# A nanobody against a Marinomonas DUF7793 protein

Our starting design is a 126-residue nanobody set against a DUF7793 domain-containing protein from an unclassified Marinomonas. Its CDR3 lies along the target's loops, with CDR1 and CDR2 touching down beside it. All structures here are computed, and every effect comes from comparing predicted interfaces rather than from measurement.

Target sequence: MFLDDLPFGLFMEIEPNIMEVIINEGVQISRQQIEQMEQGLLQKYQDHPYSLLINRKNAYSHEHDALSRVAELKNVEAMAIIAYTDATAIAAKMHLLYSNNIQIFTDKASALNWLKQNQ

Starting nanobody: QVQLVESGGGLVQAGDSLRLSCAASGRTFSNYAMGWFRQALGKEREFVAVIRSSPPRTYYTDSVKGRFTISRDNAKNTVYLQMNSLKPEDTAVYYCARKDGSGLLGIQNEGKYDYWGQGTQVTVSS

Here is the predicted structure of the unmutated complex.
């Protein structure tokens, strides 16, 4: 499935091999939706490593199985999560339980700089 | 279907150097990050170093930074660990491992590595 066909979010390559992800308001991300996103990412990037910039502009949540599935995404180099409030920053720390090379930021410029250093 | 074979271990004295090699069978070696782990007697296996192929990037656990260097030769399907200034605390069985893909997310998580070698013993005496 192509990334543009996924109805639960917006996916835009903002730098070479860095994909910005904005999940729609009110979505509860399932394990299956993470798998669909992975299929689209692998179709675009093939065997090349890529990084994710998760821009939490909207309120959304994860099913329990989805958090662990995010940590299993193939060919991901690094993941930066932008959280605009203390509450969302605390919630985003759940991803750290499942993988290293994930970092939380409060602004896009810092997140992007960190991802570029991990390229 | 992929086999990883470590070599180069042995008994050395503190301050000595060793170079470990890991020969990988199979195709598309360059599509995978490669790592080294180690397990001391009575302890859990721990991450040592990892190398991504293209562009090359390396990461090390803190206790080996500046002393160990990971490298790879994609033409020979081989990854190396140059270990300098060895200490008794470096004594362990060293394992070569192939990561599940080309990226470095989750380098310390053993579940992200799909093939493992049988290990080579490194013993550092004082």
């Amino acid at each position: 499935m192509f990334l543009d066909d996924l109805p639960f979010g917006l996916f835009m390559e903002i730098e070479p091999n860095i994909m910005e992800v904005i999940i729609n308001e009110g979505v509860q991300i399932s394990r299956q939706q993470i798998e669909q996103m992975e299929q689209g990412l692998l179709q675009k990037y093939q065997d090349h490593p890529y990084s994710l910039l998760i821009n939490r502009k909207n309120a959304y949540s994860h099913e329990h199985d989805a958090l662990s599935r995010v940590a299993e995404l193939k060919n991901v180099e690094a993941m930066a999560i932008i959280a605009y409030t203390d509450a969302t920053a605390i919630a985003a720390k759940m991803h750290l339980l499942y993988s290293n090379n994930i970092q939380i930021f409060t602004d896009k410029a810092s997140a992007l700089n960190w991802l570029k250093q991990n390229q | 279907q992929v086999q990883l074979v470590e070599s180069g271990g042995g008994l050395v004295q503190a301050g000595d150097s060793l170079r470990l090699s890991c020969a990988a069978s199979g195709r598309t070696f360059s599509n995978y990050a490669m790592g080294w782990f180690r397990q001391a007697l009575g302890k859990e296996r721990e991450f040592v170093a990892v190398i991504r192929s293209s562009p090359p990037r390396t990461y090390y656990t803190d206790s080996v930074k500046g002393r160990f260097t990971i490298s790879r030769d994609n033409a020979k399907n081989t990854v190396y660990l140059q270990m300098n200034s060895l200490k008794p605390e470096d004594t362990a069985v060293y394992y070569c491992a192939r990561k599940d893909g080309s990226g470095l997310l989750g380098i310390q998580n053993e579940g992200k590595y799909d093939y493992w070698g049988q290990g080579t013993q490194v013993t550092v005496s004082s």

We number each chain sequentially, without an antibody scheme. The nanobody's L104 and L105 pair their backbones with the target's V76–E77 stretch, and its G106 and I107 continue along the target's S99–N100 loop. Nearby, the binder's R52 forms a salt bridge with the target's E77. Mutations are always on the nanobody.

## CDR3 along the target's loops

We begin with Q108→L, whose predicted affinity probably stays level with the starting design. Glutamine only grazes the target's N100, and so does leucine, so the greasier side chain seems to find nothing to bury itself against. We keep glutamine.

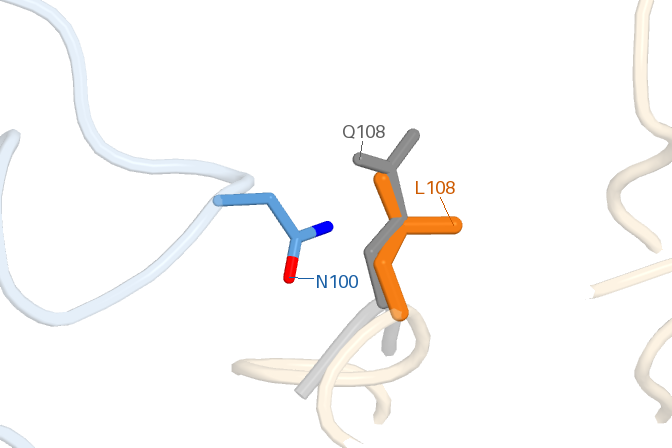
Q108→L beside the target's N100, with the old side chain gray, the new one orange and target residues blue, as in all close-ups. Here and below, any dashes link polar atoms that lie close in one sampled model; the text counts only contacts that most of the models share.

Next is G103→N, and predicted affinity drops sharply. This CDR3 glycine sits close to the target's P49 and N75–E77, and with asparagine the nanobody cannot be placed reliably. Possibly there is no room for a side chain, or the loop needs a bend that glycine makes easily. Glycine stays.

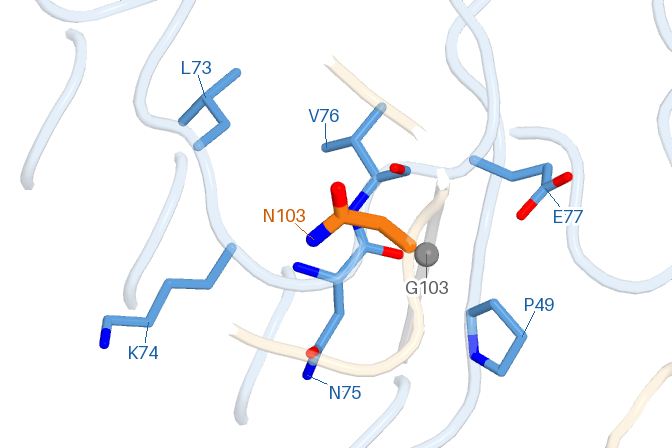
G103→N, laid onto the earlier pose, near the target's P49 and L73–E77.

Swapped into the starting design, I107→Y greatly boosts predicted binding. Isoleucine offers just a backbone hydrogen bond to the target's N100. Tyrosine keeps that bond and also rests against the target's N100 and N101, plausibly because a flat ring suits their flat amide groups.

The neighbors adjust too. The binder's Q108 gains a backbone bond to the target's N100, and R52 gains a bond to the backbone of the target's N118. The binder's L105 trades the target's S99 and N101 for M79. This becomes the best design so far.

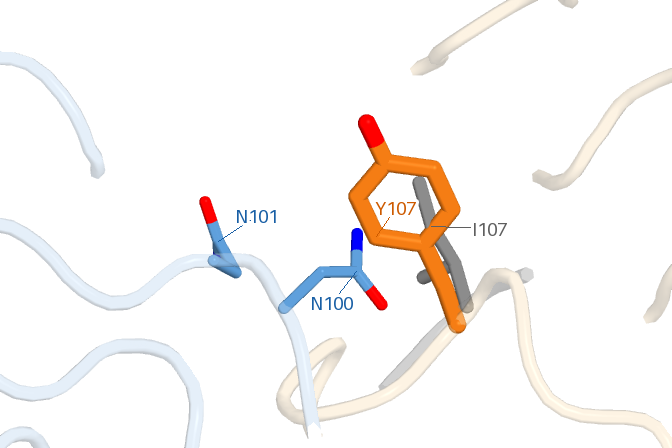
I107→Y beside the target's N100 and N101.

Now take G103→A with L104→F. Honestly, this mutant looks like a big step backward in predicted binding. The binder's L104 normally bonds through its backbone to the target's V76 and E77 and leans on E77, but here no dependable pose emerges. Crowding at position 103 would fit the asparagine result, though the bulkier phenylalanine could also be responsible. We keep neither.

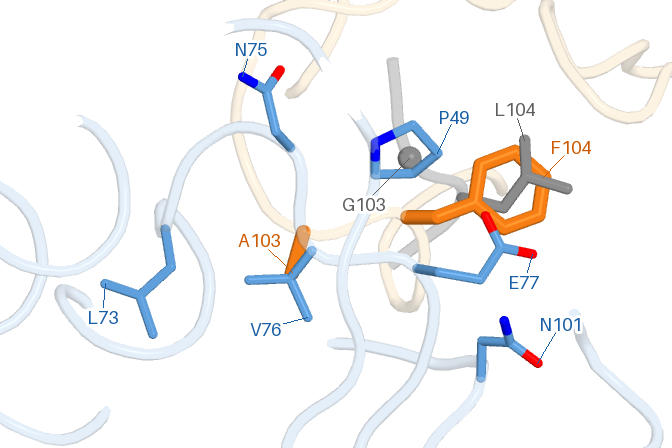
G103→A and L104→F, laid onto the earlier pose, near the target's P49, N75–E77 and N101.

There is reason to expect that G106→R with Q108→E makes binding much weaker. The original residues bond through their backbones to the target's S99–N100 loop, while the variant's placement is uncertain. A long arginine may not fit where glycine lies so close, but we cannot separate that from the new negative charge at 108. Both are dropped.

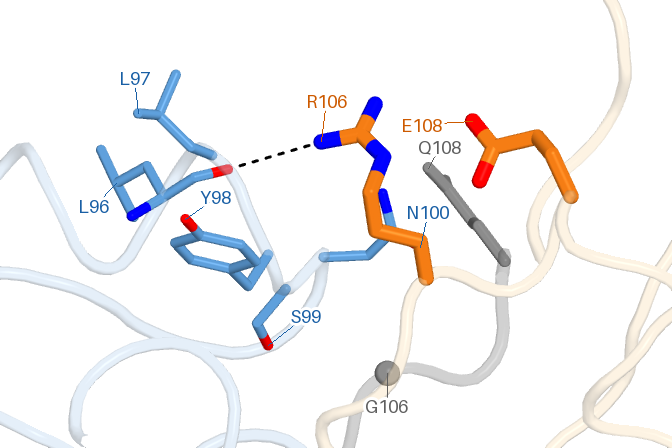
G106→R and Q108→E near the target's L96–N100.

## Around D47, P49 and the rim

With N31→Q and S102→D, predicted affinity probably sinks below the best design so far. In CDR1, glutamine still touches the target's D47 but loses asparagine's hydrogen bond. In CDR3, aspartate touches the target's P49 and keeps the backbone bond to N75, but loses serine's other bonds to N75 and the D47 backbone.

The binder's G103 and K112 pick up bonds elsewhere, apparently without making up the difference. Placing an acid near the target's acidic D47 may also hurt. We discard the pair.

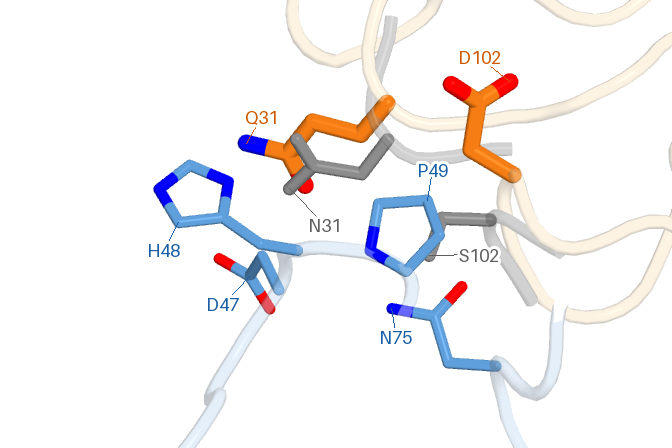
S102→D and N31→Q near the target's D47, H48, P49 and N75.

For E110→L, predicted affinity roughly matches the best design so far. Neither side chain at this CDR3 position makes lasting contact with the target, which probably explains the indifference. The binder's K112 picks up a bond to the target's L73 backbone, with no clear benefit. Glutamate stays.

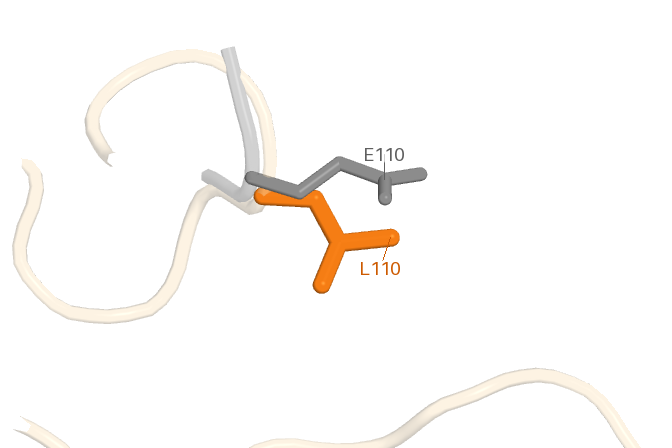
E110→L, with no target residue close enough to draw.

Introduced together in CDR2, R52→N and S54→E severely impair predicted binding, and the pose becomes unreliable. Arginine lies against the target's P49, pairs with E77 and bonds to the N118 backbone, while serine merely brushes P49. Removing a positive charge and adding a negative one plausibly suits this acidic patch poorly, though we cannot divide the blame. Neither is kept.

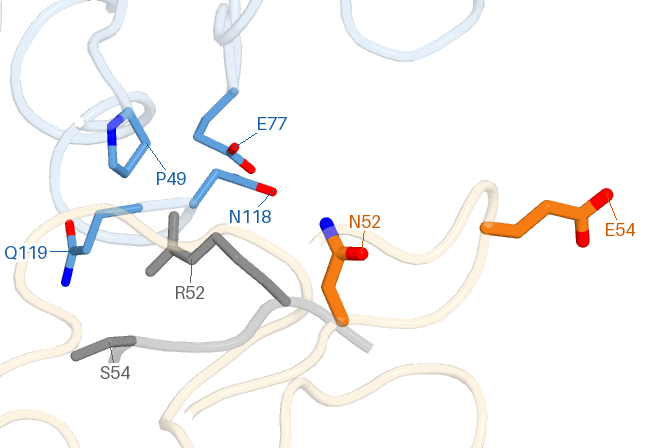
R52→N and S54→E near the target's P49, E77, N118 and Q119.

## CDR3 between V76 and D47

In the prediction, L105→A looks like a major step backward. Alanine preserves the backbone bonds to the target's V76 and E77 and still touches V76, but it cannot reach M79 or I102 as leucine does. The binder's R52 also loses its bond to the target's N118. Backbone pairing alone therefore seems insufficient without a side chain to fill this hydrophobic spot. Leucine stays.

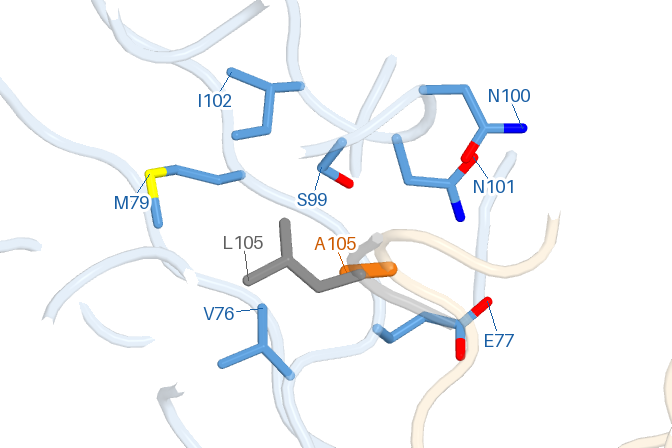
L105→A among the target's V76, E77, M79 and S99–I102.

We have reason to expect that S102→V makes binding weaker. Valine nestles against the target's H48, P49 and N75, but it has no hydroxyl for serine's side-chain bonds to D47 and N75. The binder's N31 also lets go of the target's D47. Fresh contacts appear elsewhere, yet they seem a poor exchange for that polar network, so we keep serine.

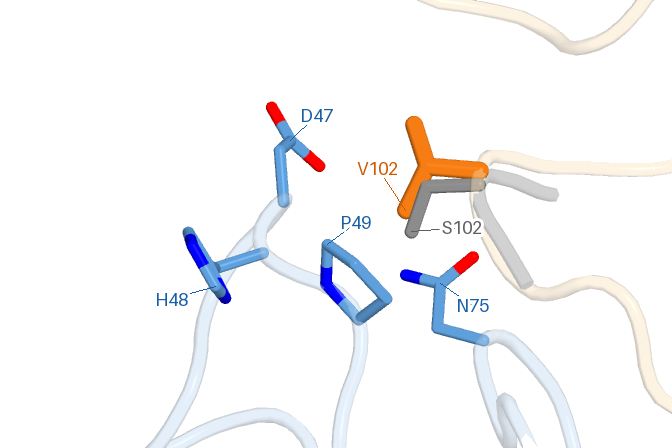
S102→V beside the target's D47, H48, P49 and N75.

The S102→W variant's predicted affinity probably falls far below the best design so far. Where serine bonds neatly between the target's D47 and N75, tryptophan leaves no trustworthy pose. Its double ring is probably too large for the space, and we drop it.

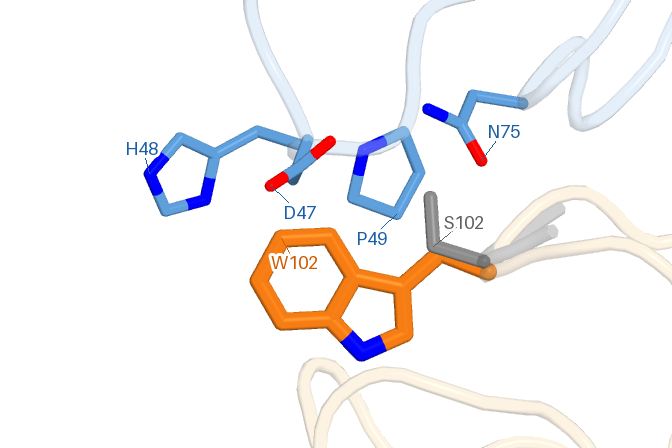
S102→W near the target's D47, H48, P49 and N75.

## Across CDR2 and CDR3

Make Y59→F and K112→R, and predicted affinity increases. In CDR2, losing the hydroxyl removes a hydrogen bond to the target's N118, and the ring now contacts N101. In CDR3, lysine bonds to the target's A71 backbone, whereas arginine bonds to both the A71 and L73 backbones and lies against E72.

Arginine's broad charged tip is well suited to the carbonyls exposed at a helix end, but either mutation could supply the gain. The binder's R57 loses a bond to the target's Q117, and L105 loses touch with M79. We carry both mutations forward as the best design so far.

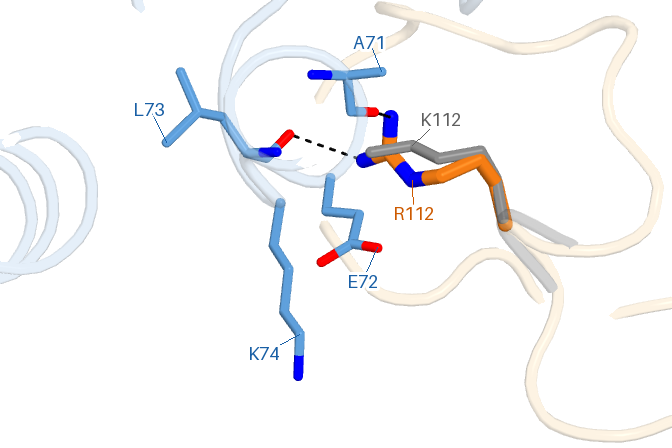
K112→R beside the target's A71, E72, L73 and K74.

Added to that design, P55→T and Y107→E badly impair predicted binding. The CDR2 proline only skims the target's Q119, and threonine makes no lasting contact. Glutamate bonds to the target's S99 and N101, and the binder's R57 gains a salt bridge to the target's E77.

However, the ring's packing disappears, along with the backbone bonds from binder positions 106–108 to the target's N100. Given tyrosine's earlier gain, its loss is the likelier cause. Both mutations are dropped.

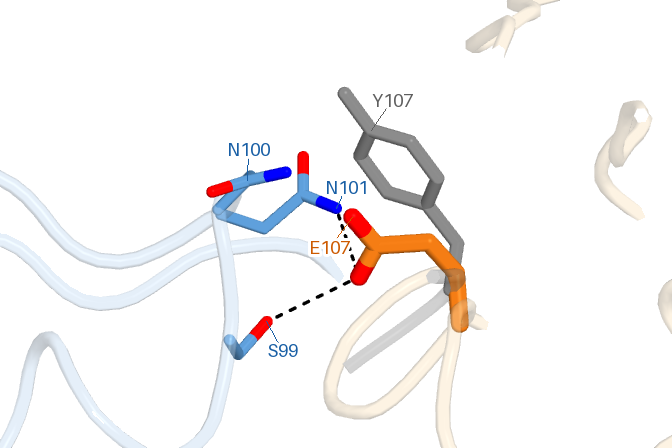
Y107→E near the target's S99, N100 and N101.

Frankly, S102→G with G106→I looks like a large step backward in predicted binding, with no convincing pose. One mutation removes the hydroxyl that bonds to the target's D47 and N75. The other puts a branched side chain where the backbone hugs the target's S99 and N100. Either could be enough, and we keep neither.

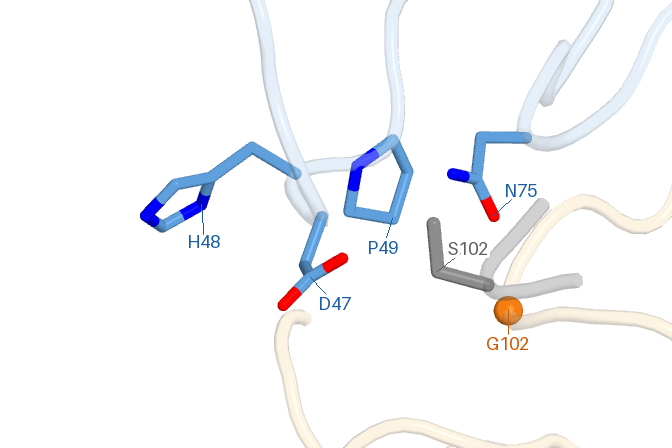
S102→G near the target's D47, H48, P49 and N75.

We can expect S54→W with G106→S to make binding much weaker. Tryptophan just brushes the target's H48 instead of P49. The new serine keeps the backbone pairing with the target's N100 and bonds to S99 and the A71 backbone. These contacts do not explain the drop, though strain from replacing glycine is possible. The pair is discarded.

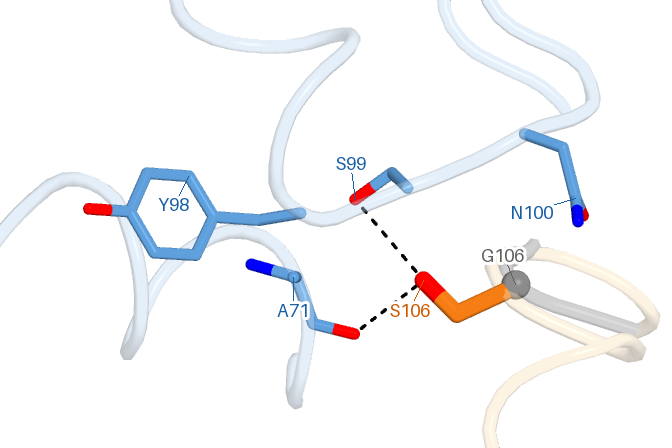
G106→S near the target's A71, Y98, S99 and N100.

With K99→R and G103→A in CDR3, predicted affinity probably sinks far below the best design so far. Arginine loses lysine's faint contact with the target's K74, while alanine presses against the target's P49, N75 and V76.

Meanwhile, the binder's S102 loses its bond to the target's D47, N31 loses its packing on that residue, and R52 loses its packing on the target's E77. Even a methyl group may wedge the loop away, although the arginine is not ruled out. Neither is kept.

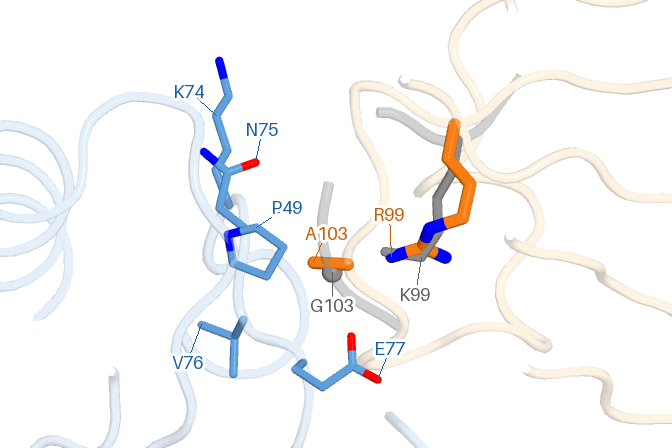
G103→A and K99→R near the target's P49 and K74–E77.

## What this target wants

The best design overall carries Y59→F, I107→Y and K112→R. It is predicted to bind far better than the start, with a confidently modelled interface.

Final nanobody: QVQLVESGGGLVQAGDSLRLSCAASGRTFSNYAMGWFRQALGKEREFVAVIRSSPPRTFYTDSVKGRFTISRDNAKNTVYLQMNSLKPEDTAVYYCARKDGSGLLGYQNEGRYDYWGQGTQVTVSS

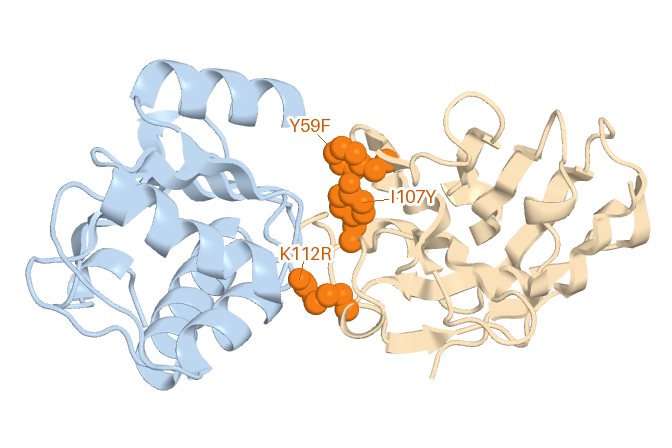
The whole final complex, with the target pale blue, the binder pale orange and side chains that differ from the start as orange spheres.

The predictions favor a CDR3 whose backbone, from L104 to Q108, follows the target's V76–E77 and S99–N100 stretches. On the binder, they favor a small hydroxyl side chain at 102, leucine's hydrophobic reach at 105 and an aromatic ring at 107. F59 and R112 are favored as a pair. The binder's N31 and R52 appear well matched to the target's D47 and E77, though neither is changed alone.

They disfavor shrinking the binder's L105 or making S102 hydrophobic or bulky. Every variant replacing the binder's G103 or G106 fares far worse, although only G103→N isolates the effect. New acidic residues at binder positions 54, 102, 107 and 108 likewise appear only in weaker predicted binders, always alongside another mutation. Leucine at the binder's peripheral positions 108 or 110 offers no predicted gain.